# Tuning a minibinder against a Paracoccus DUF3572 domain-containing protein

Target, a DUF3572 domain-containing protein from Paracoccus: MAYSVPQAADLSTRVLIELVDRPQDLARFMDQAGLRPKDLRDIATRPEVALFLLDFLVEDDDRILSFAQALHLRPQDIMAARTALSGPGSYGWEAD

Starting minibinder: MAHAHRKPTAAERREYRRERRKAVRRLERIRRRALARAGGDERARARINKMHDDKVEFAEAIEDLLLPHEARRAFRNIEEFLRTL

Predicted complex (target, then binder):
């Protein structure tokens, strides 16, 4: 199923909220990301911020499965959201 | 239908800022105790300070994202993690 960019941004916000409940994964994300913590403010409006978060999930099979389960999603939904934010579908966003 | 997370209201953001101030004071106490245990170990002190600064900056960044109950849970989890280091 294809995700729209707004749907992918919303999914990414839900992932962030779940990540804050997992302090070990949060610490790993903050150590690895090229983002400053302040950039997370923009997760709903800047696809590159959401992509950093979704890339963190897809890099580890156990992590993506665990987050998908907690959010009542399939791993394929996370992959579709990542694709929407990184591919031609993202060109449908205006700067909002 | 995709489930959307709503943004906090202005009143909820004010409540969040109050909770953040309390949490930052607790994080500062945690940091002081950790530094006291580290003594003159410069590498440990640098790690402790970096972890603290990152968590404060994170708390500033999420002001517009979390509802108050989500924020209280997040601060509790961050504090528990930092106490176990």
């Amino acid at each position: 199923m294809a995700y729209s960019v707004p749907q992918a941004a919303d999914l990414s916000t839900r992932v962030l909220i779940e990540l804050v409940d997992r302090p070990q994964d949060l610490a790993r994300f903050m150590d690895q990301a090229g983002l400053r913590p302040k950039d997370l403010r923009d997760i709903a409006t800047r696809p590159e911020v959401a992509l950093f978060l979704l890339d963190f999930l897809v890099e580890d099979d156990d992590r993506i499965l665990s987050f998908a389960q907690a959010l009542h999603l399939r791993p394929q939904d996370i992959m579709a959201a990542r694709t929407a934010l990184s591919g031609p579908g993202s060109y449908g966003w205006e700067a909002d | 239908m995709a489930h959307a997370h709503r943004k906090p209201t202005a009143a909820e953001r004010r409540e969040y800022r109050r909770e953040r101030r309390k949490a930052v004071r607790r994080l500062e106490r945690i940091r002081r105790r950790a530094l006291a245990r580290a003594g003159g170990d410069e590498r440990a002190r640098a790690r402790i300070n970096k972890m603290h600064d990152d968590k404060v900056e994170f708390a500033e960044a999420i002001e517009d994202l979390l509802l108050p109950h989500e924020a209280r849970r997040a601060f509790r989890n961050i504090e528990e993690f930092l106490r176990t280091l």

All structures here, and every verdict on whether a mutation helps, harms or preserves binding, were computed rather than measured.

## Mutant 1

The binder's second helix was mutated from F to V at position 58, where the ring had rested against the target's V20, L26 and L40. Computed binding went up, and this mutant became the incumbent.

Valine kept the target's L26 and L40 and exchanged V20 for M30 and P37. Binder residues K55, I62 and A74 gained contacts with the target's P23, V20 and D21, respectively, while A61 lost the target's K38. The smaller side chain may have let its neighbours settle closer.

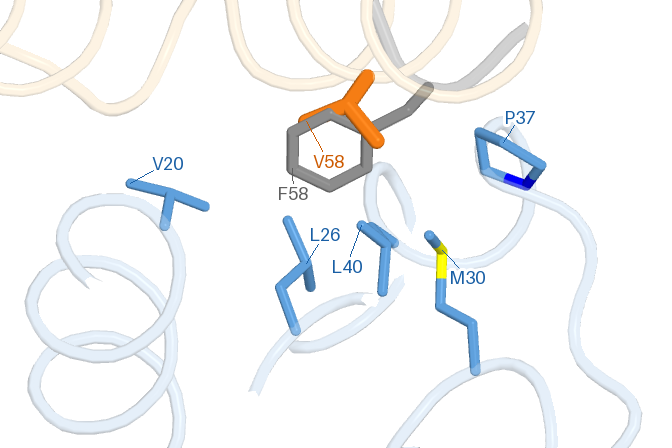
F to V at position 58, with the old side chain gray, the new one orange and target residues V20, L26, M30, P37 and L40 blue. Throughout, dashed lines are the polar contacts of just the one model drawn; the text follows the consensus of the predictions, so the two can differ.

## Mutant 2

In the third helix, A to R at position 74 replaced an alanine that touched the target's V20 and hydrogen-bonded through its backbone to D21. This was predicted to weaken binding greatly, so alanine stayed.

The mutant could not be placed reliably on the target. A spot where the backbone approaches so closely probably has no room for arginine.

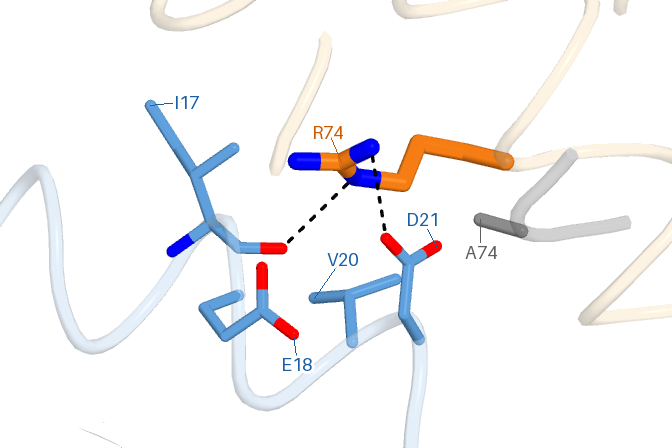
A to R at position 74, with target residues I17, E18, V20 and D21.

## Mutant 3

The mutation L to Y at position 66 altered a binder loop residue that lay against the target's I17. Computed binding fell steeply, and the incumbent stood.

No dependable bound arrangement emerged. Tyrosine's longer, rigid side chain and polar tip may fit poorly where leucine met a hydrophobic surface.

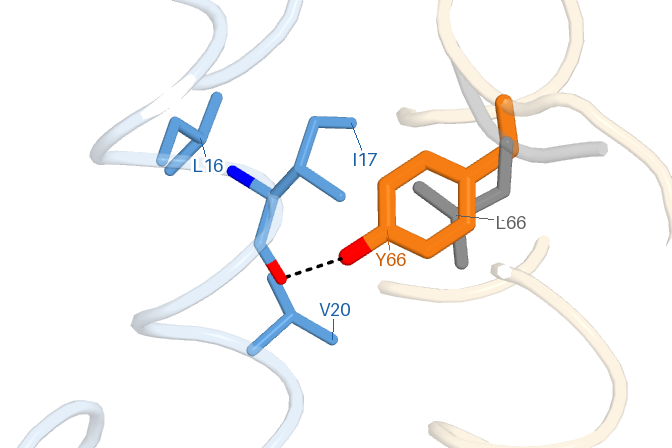
L to Y at position 66, beside the target's L16, I17 and V20.

## Mutant 4

Next came N to L at position 77, in the third helix. Asparagine had touched the target's P23 and hydrogen-bonded to the backbone of D21. Much weaker binding was predicted, and the mutation was dropped.

The modelled complex was too uncertain to show new contacts. Leucine is similar in size but cannot make that hydrogen bond, a plausible cause of the loss.

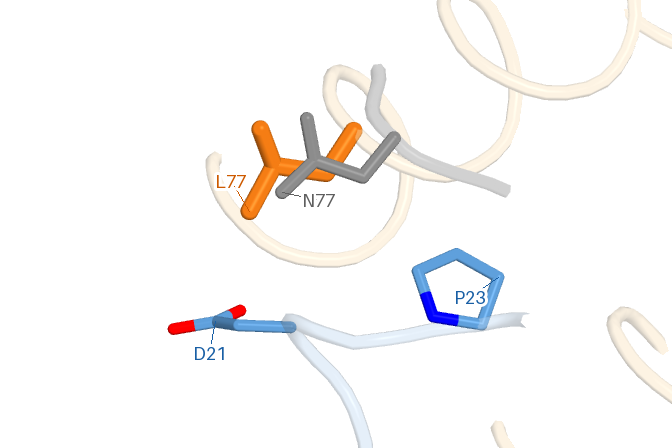
N to L at position 77, with target residues D21 and P23.

## Mutant 5

Two mutations came together: I to L at position 62, in the second helix, and L to I at position 65, in the following loop. The former site had contacted the target's V20, while the latter only grazed T13, L16 and I17. The pair was predicted to strengthen binding and was carried forward.

Binder L62 still met the target's V20, and I65 sat more firmly on I17. The binder's E70 also reached I17, and its H5 gained a backbone hydrogen bond to the target's D10. Shifting the side-chain branches probably refined the hydrophobic fit, though neither mutation can be credited alone.

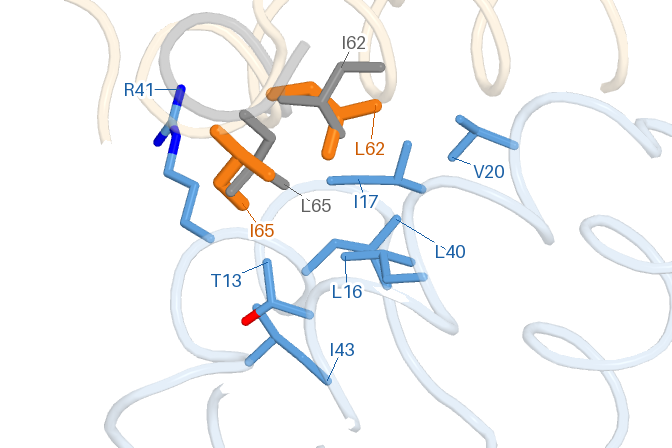
I to L at position 62 and L to I at position 65, with target residues including T13, L16, I17 and V20.

## Mutant 6

This mutant combined L to F at position 62 with F to Y at position 81, in the third helix. Leucine had touched the target's V20, and phenylalanine its P23 and Q24. Computed binding went down, so neither mutation was kept.

Binder Y81 retained the same partners, while F62 spread across the target's L16, V20 and L40. The binder's E57 gained a salt bridge to the target's R36, but its D54 lost touch with the target's P37. The ring at 62 may have nudged the helix, although the pairing left the cause open.

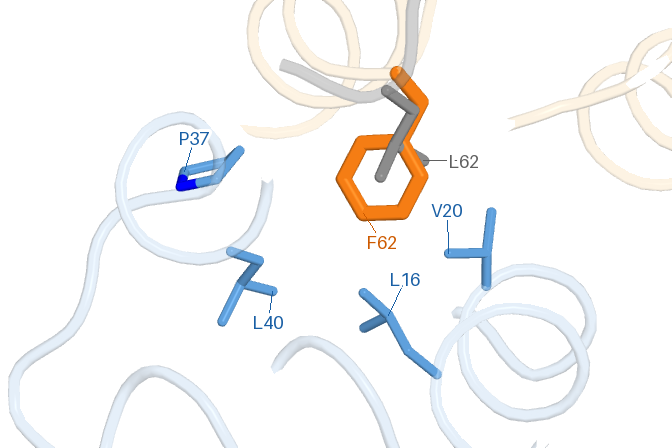
L to F at position 62, among the target's L16, V20, P37 and L40.

## Mutant 7

With F to N at position 81, a small polar group replaced the ring lying on the target's P23 and Q24. Predicted binding hardly moved, and the incumbent remained.

Asparagine kept only P23, suggesting that the Q24 contact contributed little.

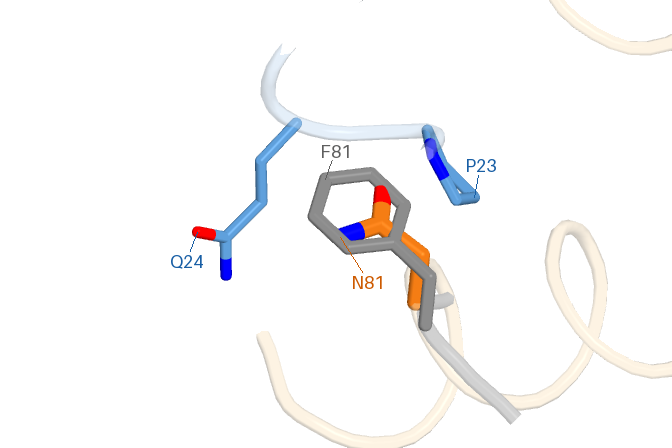
F to N at position 81, with target residues P23 and Q24.

## Mutant 8

In the second helix, A to I at position 61 enlarged a residue that had merely brushed the target's P37, K38 and R41. The result was a large drop in computed binding, and alanine was retained.

Isoleucine pressed against the target's K38, L40 and R41. In the binder's third helix, however, A74 lost its hydrogen bond to the target's D21, and I78 its contact with P23. A side chain branching near the backbone may sit awkwardly here and tilt the binder.

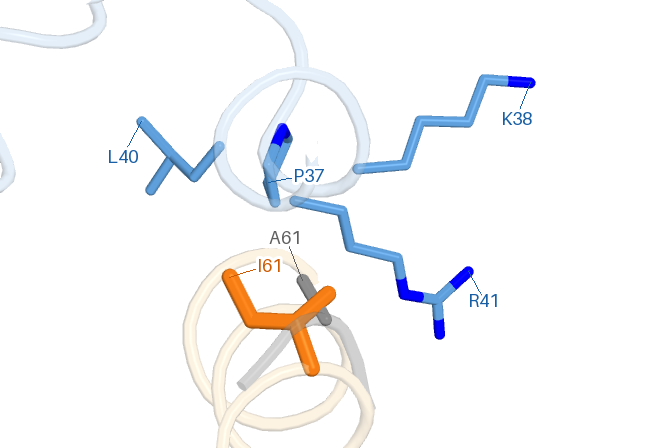
A to I at position 61, beside the target's P37, K38, L40 and R41.

## Mutant 9

The mutation K to F at position 55, also in the second helix, removed a lysine that touched the target's P23 and hydrogen-bonded to its backbone. Computed binding rose, making this the new incumbent.

The ring lay against both P23 and L26 of the target. Binder D54 and A61 gained the target's M30 and K38, respectively, though D54 also neared the like-charged D31 and binder V58 lost the target's P37. Covering nonpolar surface was probably worth more than the lost hydrogen bond.

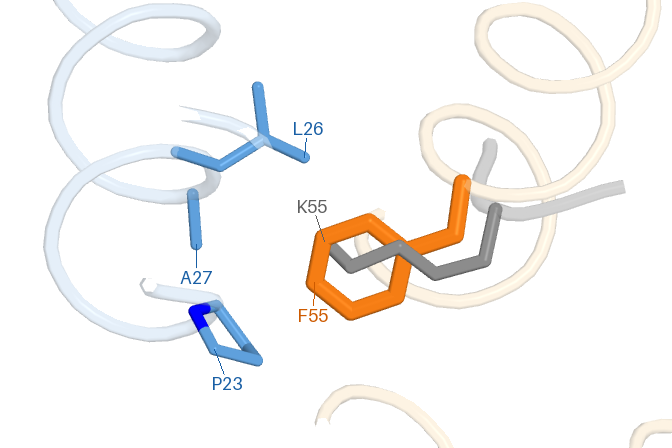
K to F at position 55, with target residues P23, L26 and A27.

## Mutant 10

In the binder's N-terminal loop, H to R at position 3 changed a residue that skimmed the target's D10 and R14. Binding was predicted to stay about level, so histidine remained.

Arginine made a backbone hydrogen bond to the target's R14 but also brought two positive charges together. The effects may have cancelled.

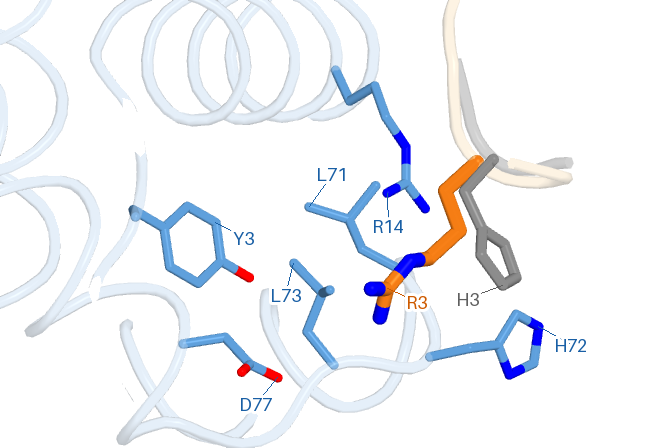
H to R at position 3, with target residues including R14, H72 and D77.

## Mutant 11

In the same loop came H to I at position 5. Histidine had contacted the target's I17 and made a backbone hydrogen bond to D10. Computed binding was essentially unchanged, and the mutation was set aside.

Isoleucine instead leaned on the target's D10, T13 and R14, apparently an even trade.

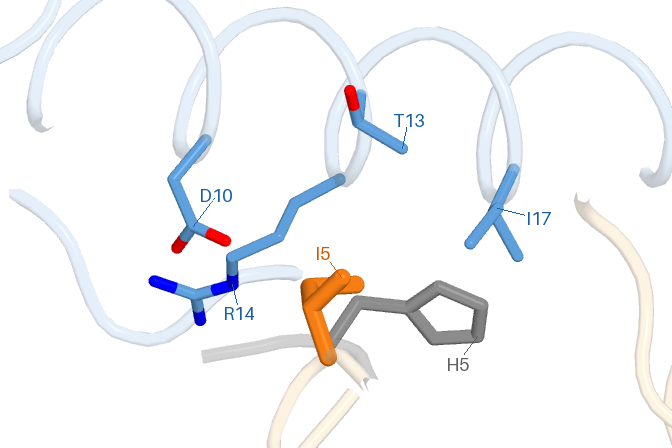
H to I at position 5, near the target's D10, T13, R14 and I17.

## Mutant 12

The neighbouring mutation, A to R at position 4, replaced an alanine in marginal contact with the target's D10. It made no appreciable difference to predicted binding and was not kept.

Despite its opposite charge, arginine also scarcely reached D10. A complementary charge probably needs to be held in position to help.

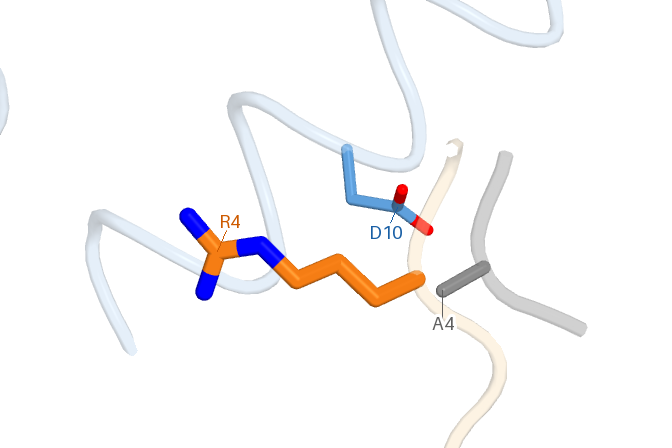
A to R at position 4, with target residue D10.

## Mutant 13

Here F to D at position 55 accompanied A to W at position 61. Phenylalanine had covered the target's P23 and L26, and alanine had touched K38. Together they were predicted to weaken binding severely, and the incumbent held.

Aspartate made only glancing contact with L26, and the binder's N77 no longer rested on P23. Tryptophan reached the target's L16, L40 and R41 and hydrogen-bonded to the backbone of P37. Putting a charge beside a nonpolar patch was a likely cost, but this mutant alone could not apportion the blame.

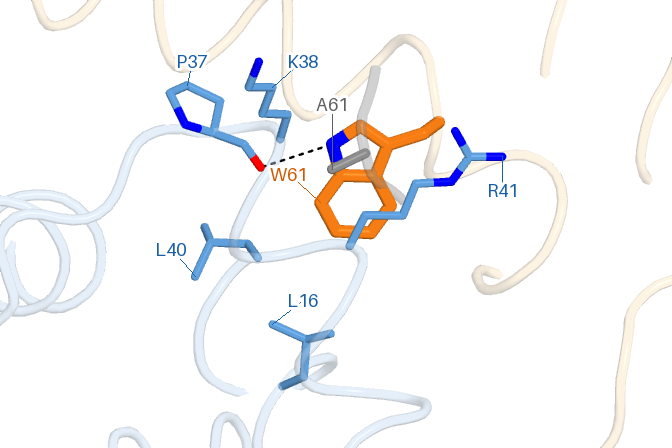
A to W at position 61, with target residues L16, P37, K38, L40 and R41.

## Mutant 14

The mutation A to W at position 61 was then made alone, again replacing the alanine beside the target's K38. Computed binding declined, and alanine stayed.

Tryptophan made the same contacts as before, but binder K50 lost its salt bridge to the target's D31, and binder D54 its contact with the target's M30. Accommodating the ring may have displaced the earlier part of the helix. Because mutant 13 fared worse still, aspartate at 55 probably carried its own penalty.

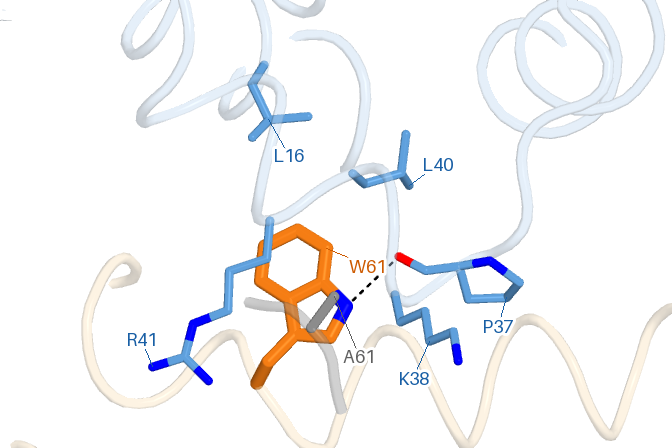
A to W at position 61, beside the target's L16, P37, K38, L40 and R41.

## Mutant 15

This mutant paired H to R at position 3 with H to R at position 5. The first histidine had lightly touched the target's D10 and R14, while the second met I17 and hydrogen-bonded to D10. Predicted binding held steady, leaving the incumbent in place.

Binder R3 found no lasting partner, and R5 reproduced histidine's contacts. The bond to D10 uses the binder's backbone, which may explain why it survived.

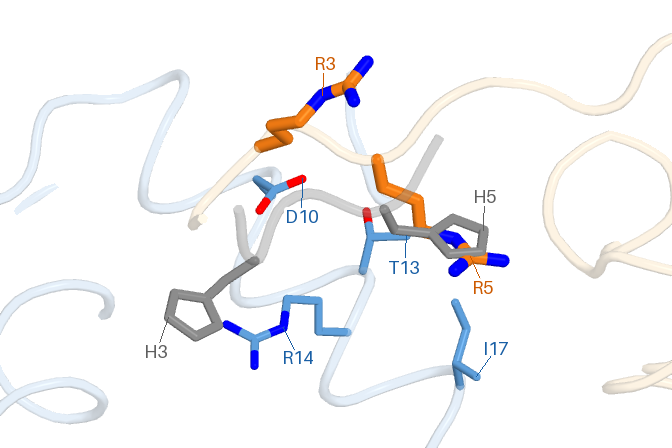
H to R at positions 3 and 5, with target residues D10, T13, R14 and I17.

## Mutant 16

The mutations were H to S at position 3 and F to Y at position 81. Histidine had grazed the target's D10 and R14, and phenylalanine had lain on P23 and Q24. Computed binding stayed much the same, and neither was adopted.

Serine just reached D10, while tyrosine kept both of the ring's partners. Tyrosine's apparent harmlessness points to binder F62 as the likelier problem in mutant 6.

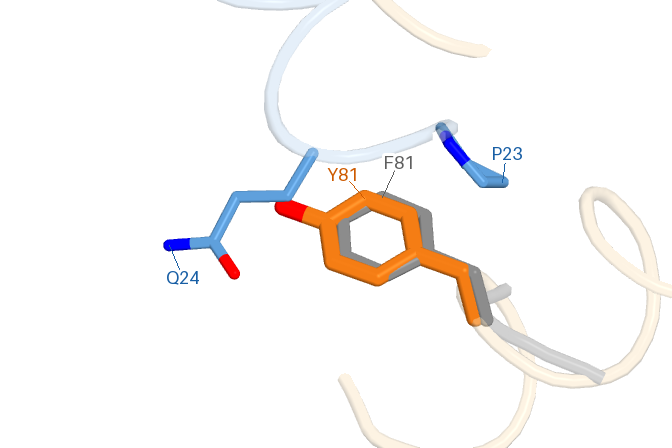
F to Y at position 81, beside the target's P23 and Q24.

## Mutant 17

The mutation A to E at position 61 was joined by R to Q at position 73, in the third helix. Alanine had contacted the target's K38, and arginine had formed a salt bridge with D21. The pair was predicted to preserve binding, and the incumbent was retained.

Glutamate touched the target's P37 and K38 and formed a salt bridge with R41, while glutamine held D21 by a hydrogen bond. The bridge from binder K50 to target D31 disappeared. Gains and losses may have balanced, but the two mutations were not tested separately.

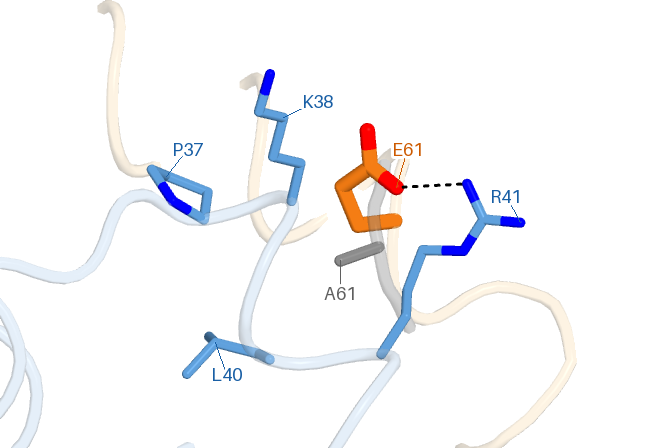
A to E at position 61, with target residues P37, K38, L40 and R41.

## The resulting design

Mutant 9 was the best overall: MAHAHRKPTAAERREYRRERRKAVRRLERIRRRALARAGGDERARARINKMHDDFVEVAEALEDILLPHEARRAFRNIEEFLRTL

It carried K to F at position 55, F to V at position 58, I to L at position 62 and L to I at position 65. It was predicted to bind far more strongly than the starting design, with a confidently modelled interface.

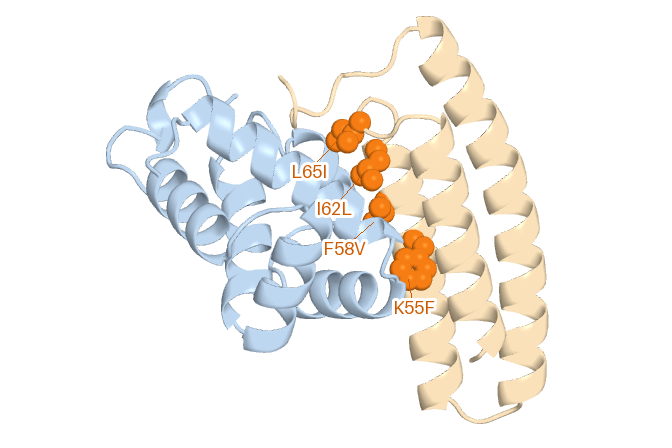
The whole final complex, with the target pale blue, the binder pale orange and side chains that differ from the start as orange spheres.

## What this target wants from a binder

The predictions favor well-fitted hydrophobic side chains over the target's L16, I17, V20, P23 and L26. On the binder, that means phenylalanine at 55, a compact valine at 58, leucine at 62 together with isoleucine at 65, and leucine at 66. Around the target's D21, they favor a small residue at binder position 74 and a hydrogen-bonding asparagine at 77, with arginine at 73 supplying a salt bridge.

Alanine suits binder position 61, where isoleucine and tryptophan added local contacts but cost others elsewhere; glutamate was tolerated alongside glutamine at 73. The predictions also argue against arginine at 74, tyrosine at 66, leucine at 77, and probably aspartate at 55 and phenylalanine at 62. Binder positions 3, 4, 5 and 81 accepted varied side chains with no computed gain.